Side-Chain Swaps in an Antibody Fv Against a Rhodanobacter TonB-Dependent Receptor

The target, a TonB-dependent receptor from Rhodanobacter: MGNVSGKTGNGFTYEGDYQPPSAGRVHWTATFRHNGDYAGMRHGCVHNLPGASATDLDDAIKVDIESTWTDAH

The starting Fv, with heavy (HC) and light (LC) chains each numbered sequentially: VH: QVQLVQSGAEVKKPGSSVKVSCKASGDNFILLDSSWVRQAPGQGLEWMGGIDLKNGDTNYAPKFQDTVTITADKSTNTVYMEMRSLRSEDTAVYYCASFLFDPEDLTMKEPWGQGTLVTVSS VL: QSALTQPASVSGSPGQSITISCTGTSSDVEDYAYISWYQQHPGKAPKLMIFDVSERPSGVSNRFSGSKSGNTASLTISGLQVEDEADYYCSSLDRSEYQWVFGGGTKLTVL

Folding the sequences together gives this model.
């Protein structure tokens, strides 16, 4: 299980985890906070991860988690 | 106040199908994710499946994978659950439960719908 | 059989504290994520009382608290009141199957 954390463009922090790739898919969960207060949780899946290194996988997962807010602002 | 409003009760015969709707009220909420949970009379809560509105991905409990289809209409903030090949043991109250983003207070909300009774009998 | 095990019933008197347990049946105790607790009165939809093990939504009394030890989560209700009489369900995201699961429910009686 991998772990990622970061910030969204609109100021949420998150802590996420993801499962090892299975059938070309990686499932993740993340909790979001704003100014330290719980803002919600999400879960999702990243597809089509050919031959990615561990660093590339972390980045792909972070992009997917952070895209949660793209349409909100 | 965010509300999920479900379609009305249904009476169905064995072998038929039912489609239940669940609409998030209000223009300012963003529907992120929805799940369907059922409860047979006198029984517990049972997760059936859900849909991610960002990309349309669905996920189902194995028990429901062959008979349930969850869809969404993002333009109307409405999610649907269709169950096919109904049996009498599918008699239950069907709830939708959603993750919504509220841009006014910058939080996700986790409301439940009021429930839809589906009765399957001959 | 549910993947989360709860006692069928618990009881307490007004003013007492009670605890409802929720134990995962998976062999890997880290399979359970995002533990939540729901209260359900007869004829009503479930209401979220506790999320992410111990977090409490706005508007929920601080008499409700949650904790976790190993694969067992606990909901504690202090200062029991008659309106707390209800069914209580735990839920979790099962990481191994990537699906939500519910406990079988616990009927709380306030005597």
């Amino acid at each position: 299980m991998g772990n990622v954390s970061g910030k969204t463009g609109n100021g949420f922090t998150y802590e996420g985890d993801y499962q090892p790739p299975s059938a070309g898919r990686v499932h993740w969960t993340a909790t979001f906070r704003h100014n330290g207060d719980y803002a919600g949780m999400r879960h999702g899946c990243v597809h089509n991860l050919p031959g990615a290194s561990a660093t590339d996988l972390d980045d792909a997962i972070k992009v997917d988690i952070e895209s949660t807010w793209t349409d909100a602002h | 106040q965010v509300q999920l409003v479900q379609s009305g009760a249904e009476v169905k015969k064995p072998g038929s199908s039912v489609k239940v709707s669940c609409k998030a009220s209000g223009d300012n909420f963003i529907l992120l994710d929805s799940s369907w949970v059922r409860q047979a009379p006198g029984q517990g809560l049972e997760w059936m499946g859900g849909i991610d509105l960002k990309n349309g991905d669905t996920n189902y409990a194995p028990k429901f994978q062959d008979t349930v289809t969850i869809t969404a209409d993002k333009s109307t903030n409405t999610v649907y659950m269709e169950m096919r090949s109904l049996r009498s043991e599918d008699t239950a109250v069907y709830y939708c439960a959603s993750f919504l983003f509220d841009p006014e207070d910058l939080t996700m909300k986790e409301p439940w719908g009021q429930g839809t009774l589906v009765t399957v009998s001959s | 059989q549910s993947a989360l095990t709860q006692p069928a019933s618990v009881s307490g008197s007004p003013g007492q504290s009670i605890t409802i347990s929720c134990t995962g049946t998976s062999s890997d105790v880290e399979d359970y994520a995002y533990i939540s607790w729901y209260q359900q009165h007869p004829g009503k939809a479930p209401k979220l009382m506790i999320f992410d093990v111990s977090e409490r939504p706005s508007g929920v009394s601080n008499r409700f608290s949650g904790s976790k030890s190993g694969n067992t989560a606990s909901l504690t209700i202090s200062g029991l009141q008659v309106e707390d009489e209800a069914d209580y369900y735990c839920s979790s995201l099962d990481r191994s199957e990537y699906q939500w699961v519910f406990g079988g429910g616990t009927k709380l009686t306030v005597l």

Every structure and outcome here is a computed prediction, not a laboratory measurement.

HC p.Lys54Ile + LC p.Trp100Gln seems, in prediction, to diminish affinity sharply from the starting design. HC Lys54, in CDR-H2, makes a salt bridge to target Asp64 and a hydrogen bond to Ser67, while LC Trp100, in CDR-L3, rests on target Met41 and His43. The swaps remove a charge and a broad ring, but no reliable pose emerges to show which matters.

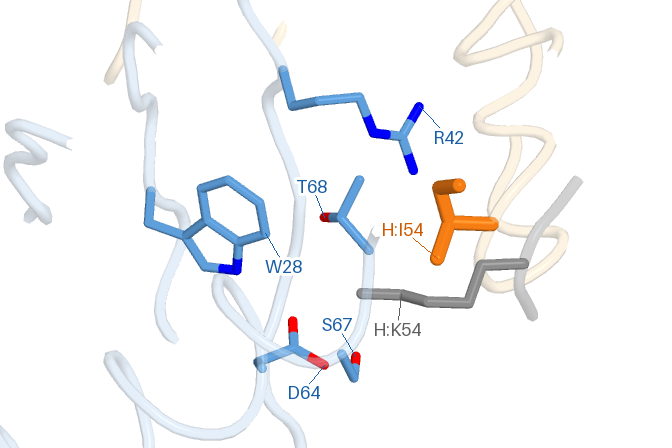
HC p.Lys54Ile laid onto the earlier pose near target Arg42, Asp64 and Ser67, with the old side chain gray, the new one orange and target residues blue. Only one of the repeated predictions is pictured each time, with dashes for its possible hydrogen bonds; the description keeps to bonds found in a majority of the models.

The HC p.Asp57Gly + LC p.Arg95Ser variant is predicted to engage the target far less strongly than the running best. HC Asp57, in CDR-H2, hydrogen-bonds to target His47, and LC Arg95, in CDR-L3, pairs with target Asp17 and touches Gln19. The short replacements probably cannot reach these partners, though the pose is again uncertain.

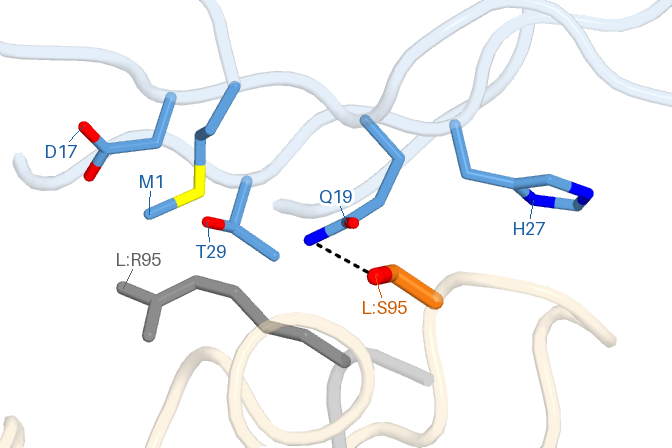
LC p.Arg95Ser near target Asp17 and Gln19.

HC p.Thr107Lys + LC p.Arg95Met is likely, by the model, beneficial for binding. In CDR-H3, threonine only grazes the target, whereas lysine hydrogen-bonds to the backbone of target Tyr38. LC Met95 gives up the Asp17 salt bridge but lies across target Gln19, His27 and Thr29, a surface that may suit a flexible, uncharged chain. Both swaps enter the running best.

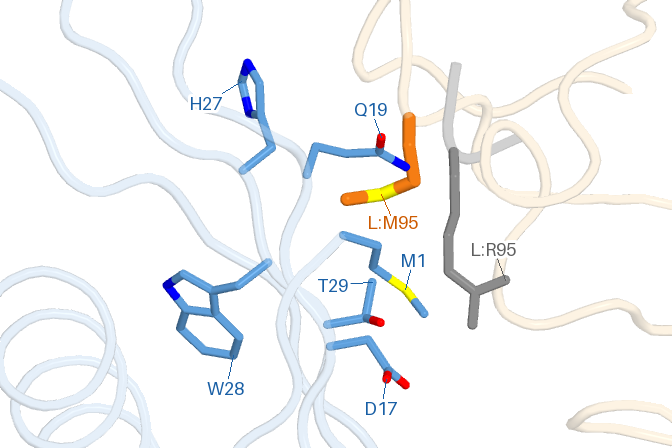
LC p.Arg95Met among target Asp17, Gln19, His27 and Thr29.

For HC p.Ile30Thr + LC p.Asp31Asn, the computed effect on binding is favorable. In CDR-H1, threonine keeps isoleucine's contact with target Ala72 and adds a hydrogen bond to its backbone. LC position 31, in CDR-L1, has no lasting contact as either residue. The new bond is a plausible cause, but the swaps are not tested separately, and both are kept.

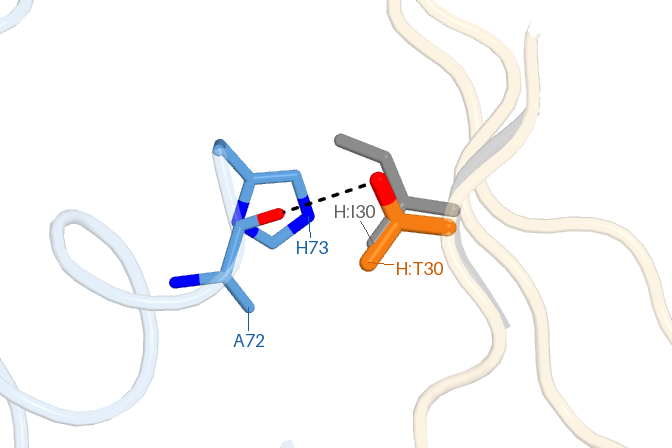
HC p.Ile30Thr beside target Ala72 and His73.

The LC p.Asp52Phe variant is modelled to bind much less tightly than the running best. This CDR-L2 aspartate both touches and hydrogen-bonds to target Tyr38. Phenylalanine lies against target Thr31 and Tyr38 but has no polar group, and its extra surface apparently cannot make up for the bond.

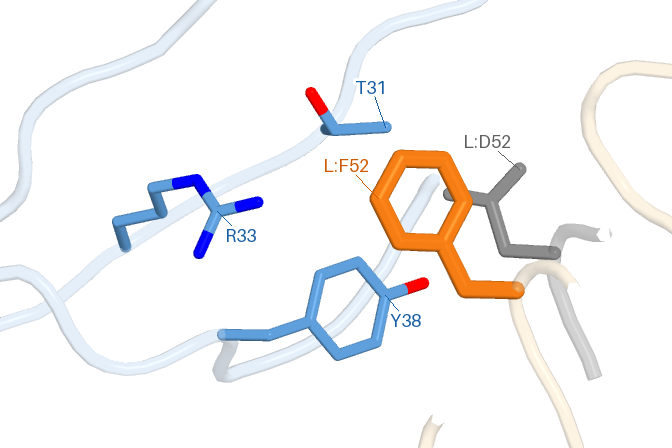
LC p.Asp52Phe near target Thr31, Arg33 and Tyr38.

Think of LC p.Tyr34Leu + LC p.Trp100Leu as a large predicted downgrade to binding. Both rings, in CDR-L1 and CDR-L3, rest on target Met41. LC Leu34 still reaches it, but LC Leu100 loses steady contact with the target, and HC Lys107 loses its backbone bond. Leucine may be too small to replace these rings, though the blame cannot be divided.

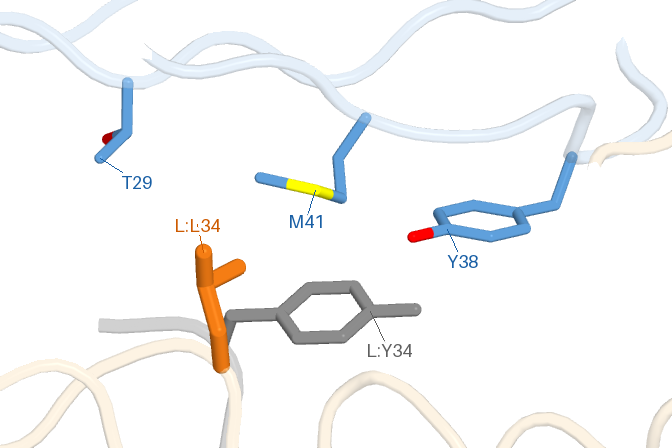
LC p.Tyr34Leu near target Thr29, Tyr38 and Met41.

LC p.Met95Arg seems to diminish predicted affinity. This reversal restores the salt bridge to target Asp17 and keeps Gln19, but abandons methionine's contacts with His27, Trp28 and Thr29. Made alone, it suggests that covering this stretch of strand is worth more than the charge pair.

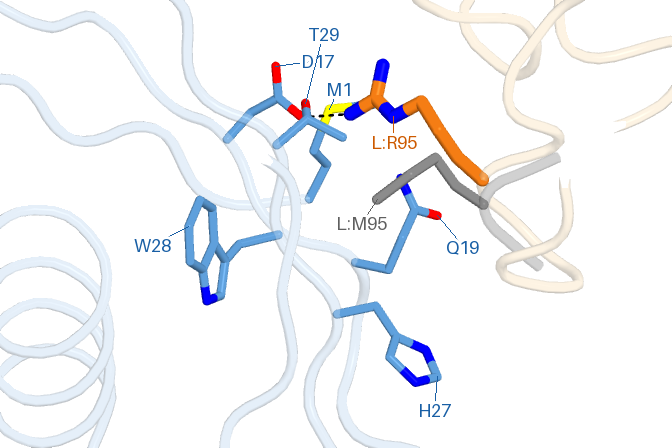
LC p.Met95Arg among target Asp17, Gln19, His27, Trp28 and Thr29.

The LC p.Tyr34Phe variant is expected to engage the target about as strongly as the running best. The ring stays on target Met41 and also meets Thr29, so the hydroxyl appears dispensable in this setting. With no clear gain, tyrosine remains.

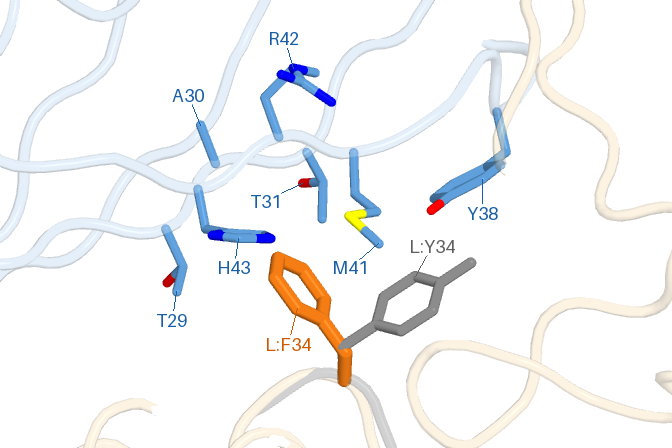
LC p.Tyr34Phe near target Thr29, Tyr38 and Met41.

HC p.Lys107Val is likely, in the model, highly detrimental to binding. Valine touches target Ala39 but cannot make lysine's hydrogen bond to the Tyr38 backbone, and contacts gained elsewhere do not compensate. Valine is short and branched like the original threonine, so the position appears to need a long hydrogen-bond donor.

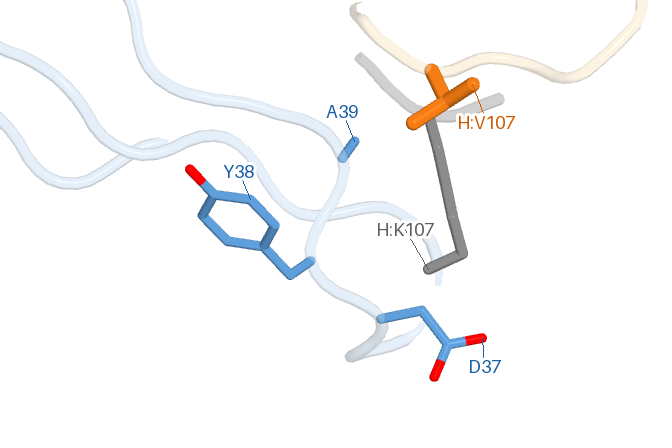
HC p.Lys107Val beside target Asp37, Tyr38 and Ala39.

For HC p.Asp52Trp, the computed effect on binding is strongly unfavorable. This CDR-H2 aspartate, salt-bridged to target Arg42 in the starting design, only brushes it in the running best. Tryptophan gains contact with target His43, so the contacts alone do not explain the drop. Crowding, or the loss of negative charge near Arg42, may be responsible.

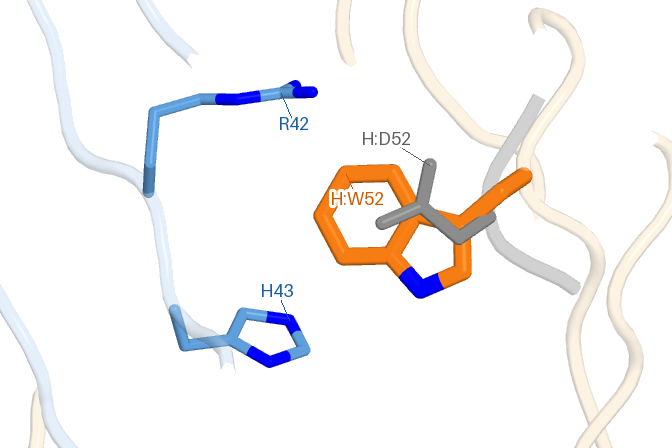
HC p.Asp52Trp beside target Arg42 and His43.

The LC p.Phe51Leu variant is modelled to bind about as tightly as the running best. Either hydrophobic residue at this framework position leans on target Tyr38. LC Asp52 loses its hydrogen bond to that tyrosine, but LC Tyr34 forms one and LC Glu55 pairs with target Arg33, perhaps balancing the loss. Phenylalanine is retained.

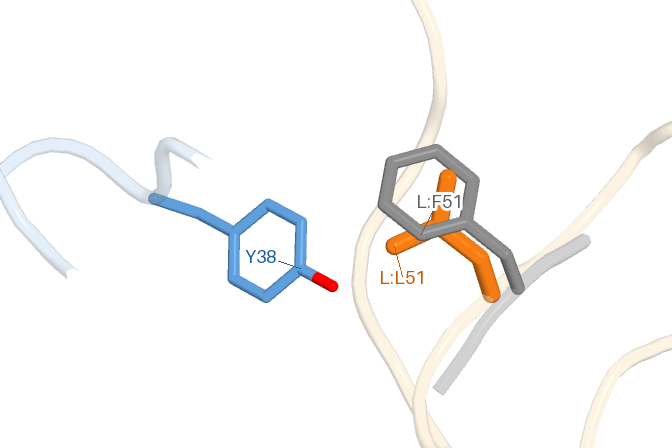
LC p.Phe51Leu beside target Tyr38.

Think of LC p.Asp52Ser as a predicted downgrade to binding. Serine still touches target Tyr38 but no longer hydrogen-bonds to it, and LC Trp100 slips off target Met41. Since small and large replacements both fall short, the carboxylate probably matters more than size.

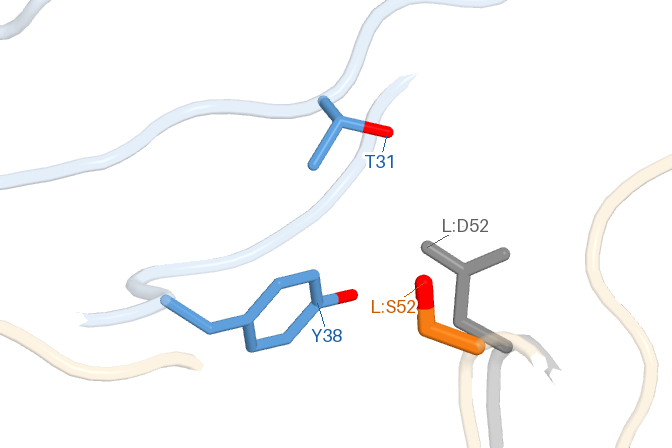
LC p.Asp52Ser near target Thr31 and Tyr38.

HC p.Lys54Leu + LC p.Asp52Tyr seems to lower modelled affinity. HC Lys54 now only skims target Ser67, Thr68 and Asp71, and leucine settles against Thr68. LC Tyr52 covers target Thr31 and Tyr38 without aspartate's hydrogen bond, while LC Met95 loses target His27 and Trp28. The result fits the other swaps at LC position 52, but leucine's share is unknown.

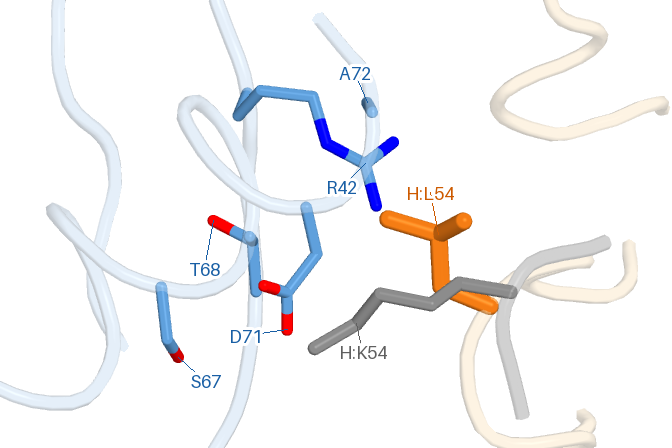
HC p.Lys54Leu near target Ser67, Thr68 and Asp71.

The LC p.Tyr98Leu variant is predicted to engage the target more strongly than the running best. In CDR-L3, leucine keeps tyrosine's contacts with target His27 and Gly44 but gives up hydrogen bonds to His43 and the Gly44 backbone. Meanwhile, the backbone of LC Met95 gains a bond to target His27, suggesting that the smaller side chain lets the loop seat better. The swap is carried forward.

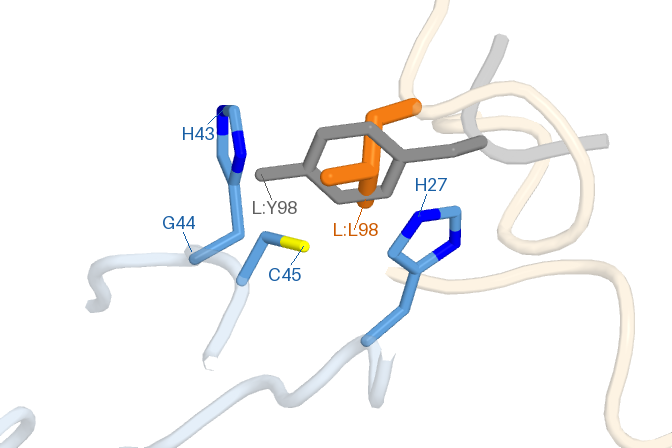
LC p.Tyr98Leu among target His27, His43 and Gly44.

LC p.Met95Arg, now alongside LC Leu98, is likely very detrimental to binding in the model. Arginine again pairs with target Asp17 and loses His27, Trp28 and Thr29, this time including the backbone hydrogen bond to His27. That added loss may explain the steeper penalty.

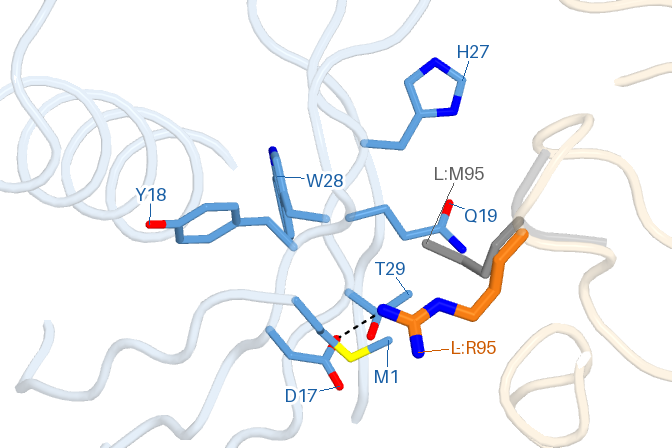
LC p.Met95Arg near target Asp17, Gln19, His27, Trp28 and Thr29.

For LC p.Asp52Lys + LC p.Leu98Ile, the computed effect on binding is strongly unfavorable. Lysine reverses the charge of the residue bonded to target Tyr38, and isoleucine moves the branch point of the side chain resting on target His27 and Gly44. No dependable pose results. Earlier swaps cast suspicion on lysine, but isoleucine cannot be judged separately.

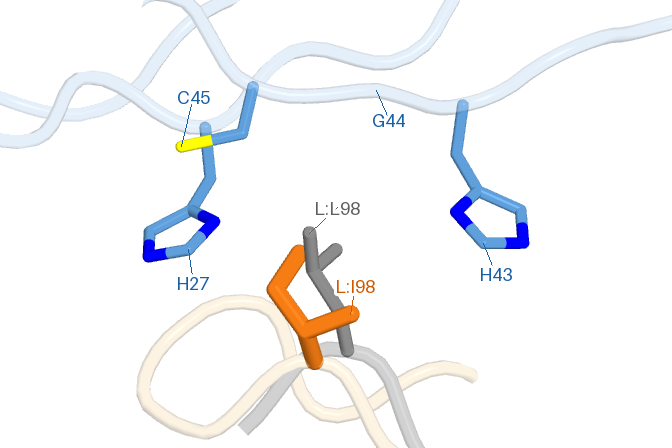
LC p.Leu98Ile near target His27, His43 and Gly44.

The HC p.Asp33Tyr variant is modelled to bind more tightly than the running best. This CDR-H1 position trades a salt bridge with target Arg42 for a ring against His43, and LC Tyr34 gains a hydrogen bond to target Tyr38. Aromatic packing appears to be worth more here, perhaps because HC Asp52 can still pair with Arg42. The swap joins the running best.

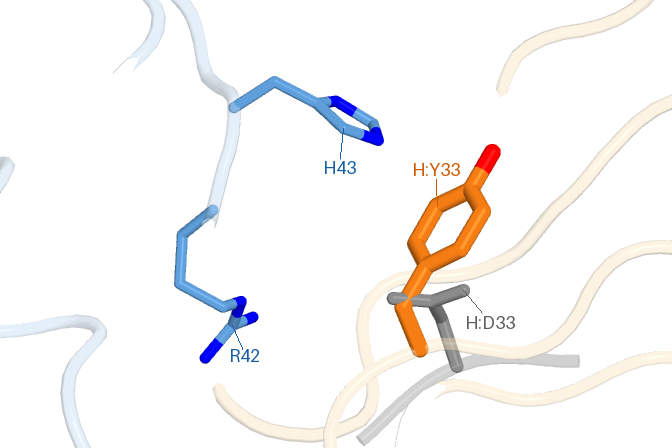
HC p.Asp33Tyr beside target Arg42 and His43.

Think of HC p.Tyr33Asp + LC p.Ser96Glu as a predicted downgrade to binding. HC Asp33 regains target Arg42 but leaves His43, and HC Phe99 and LC Trp100 both lose target Met41. LC position 96, in CDR-L3, bonds to target His27 through its backbone as either residue. Losing the tyrosine could account for the result, although glutamate may contribute.

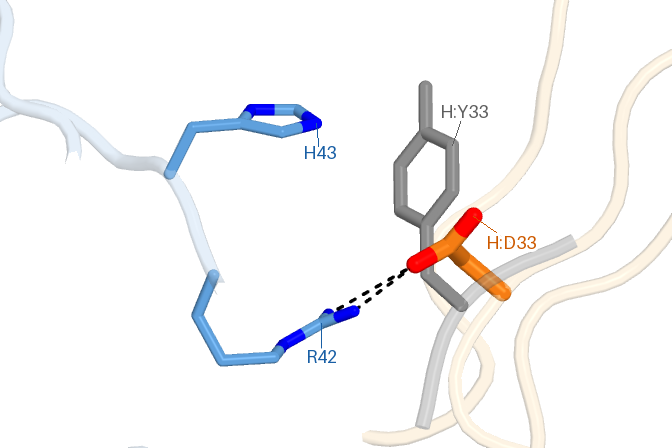
HC p.Tyr33Asp beside target Arg42 and His43.

The best design overall combines HC p.Ile30Thr + HC p.Asp33Tyr + HC p.Thr107Lys + LC p.Asp31Asn + LC p.Arg95Met + LC p.Tyr98Leu. Its interface is modelled with confidence, and its predicted binding is far better than that of the starting design.

Its sequence is: VH: QVQLVQSGAEVKKPGSSVKVSCKASGDNFTLLYSSWVRQAPGQGLEWMGGIDLKNGDTNYAPKFQDTVTITADKSTNTVYMEMRSLRSEDTAVYYCASFLFDPEDLKMKEPWGQGTLVTVSS VL: QSALTQPASVSGSPGQSITISCTGTSSDVENYAYISWYQQHPGKAPKLMIFDVSERPSGVSNRFSGSKSGNTASLTISGLQVEDEADYYCSSLDMSELQWVFGGGTKLTVL

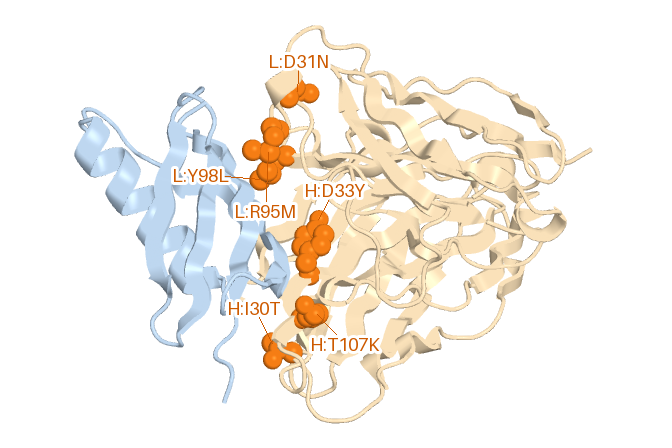
The whole final complex, with the target pale blue, the binder pale orange and side chains that differ from the start as orange spheres.

The predictions favor a binder that covers the target strand from Tyr38 to Gly44 with hydrophobic and aromatic side chains. HC Phe99, HC Met108, LC Tyr34 and LC Trp100 gather around target Met41, while HC Tyr33, LC Leu93 and LC Trp100 meet His43. Nearby, flexible LC Met95 and compact LC Leu98 suit the surface around target His27. HC Phe101 and HC Leu106, never varied, cover target Phe12.

The favored polar groups are precisely placed: a long donor at HC position 107 for the backbone of target Tyr38, aspartate at LC position 52 near that residue's side chain, and aspartate at HC position 52 for target Arg42. In the final model, HC Thr30 also bonds to target Thr70, and HC Lys54 pairs with Asp71. Phenylalanine is tolerated at LC position 34 and leucine at LC position 51.

The predictions argue against bulky rings at position 52 of either chain, valine at HC position 107, and shrinking LC Tyr34 and LC Trp100 together. They also disfavor trading good packing for a salt bridge at LC position 95 or HC position 33.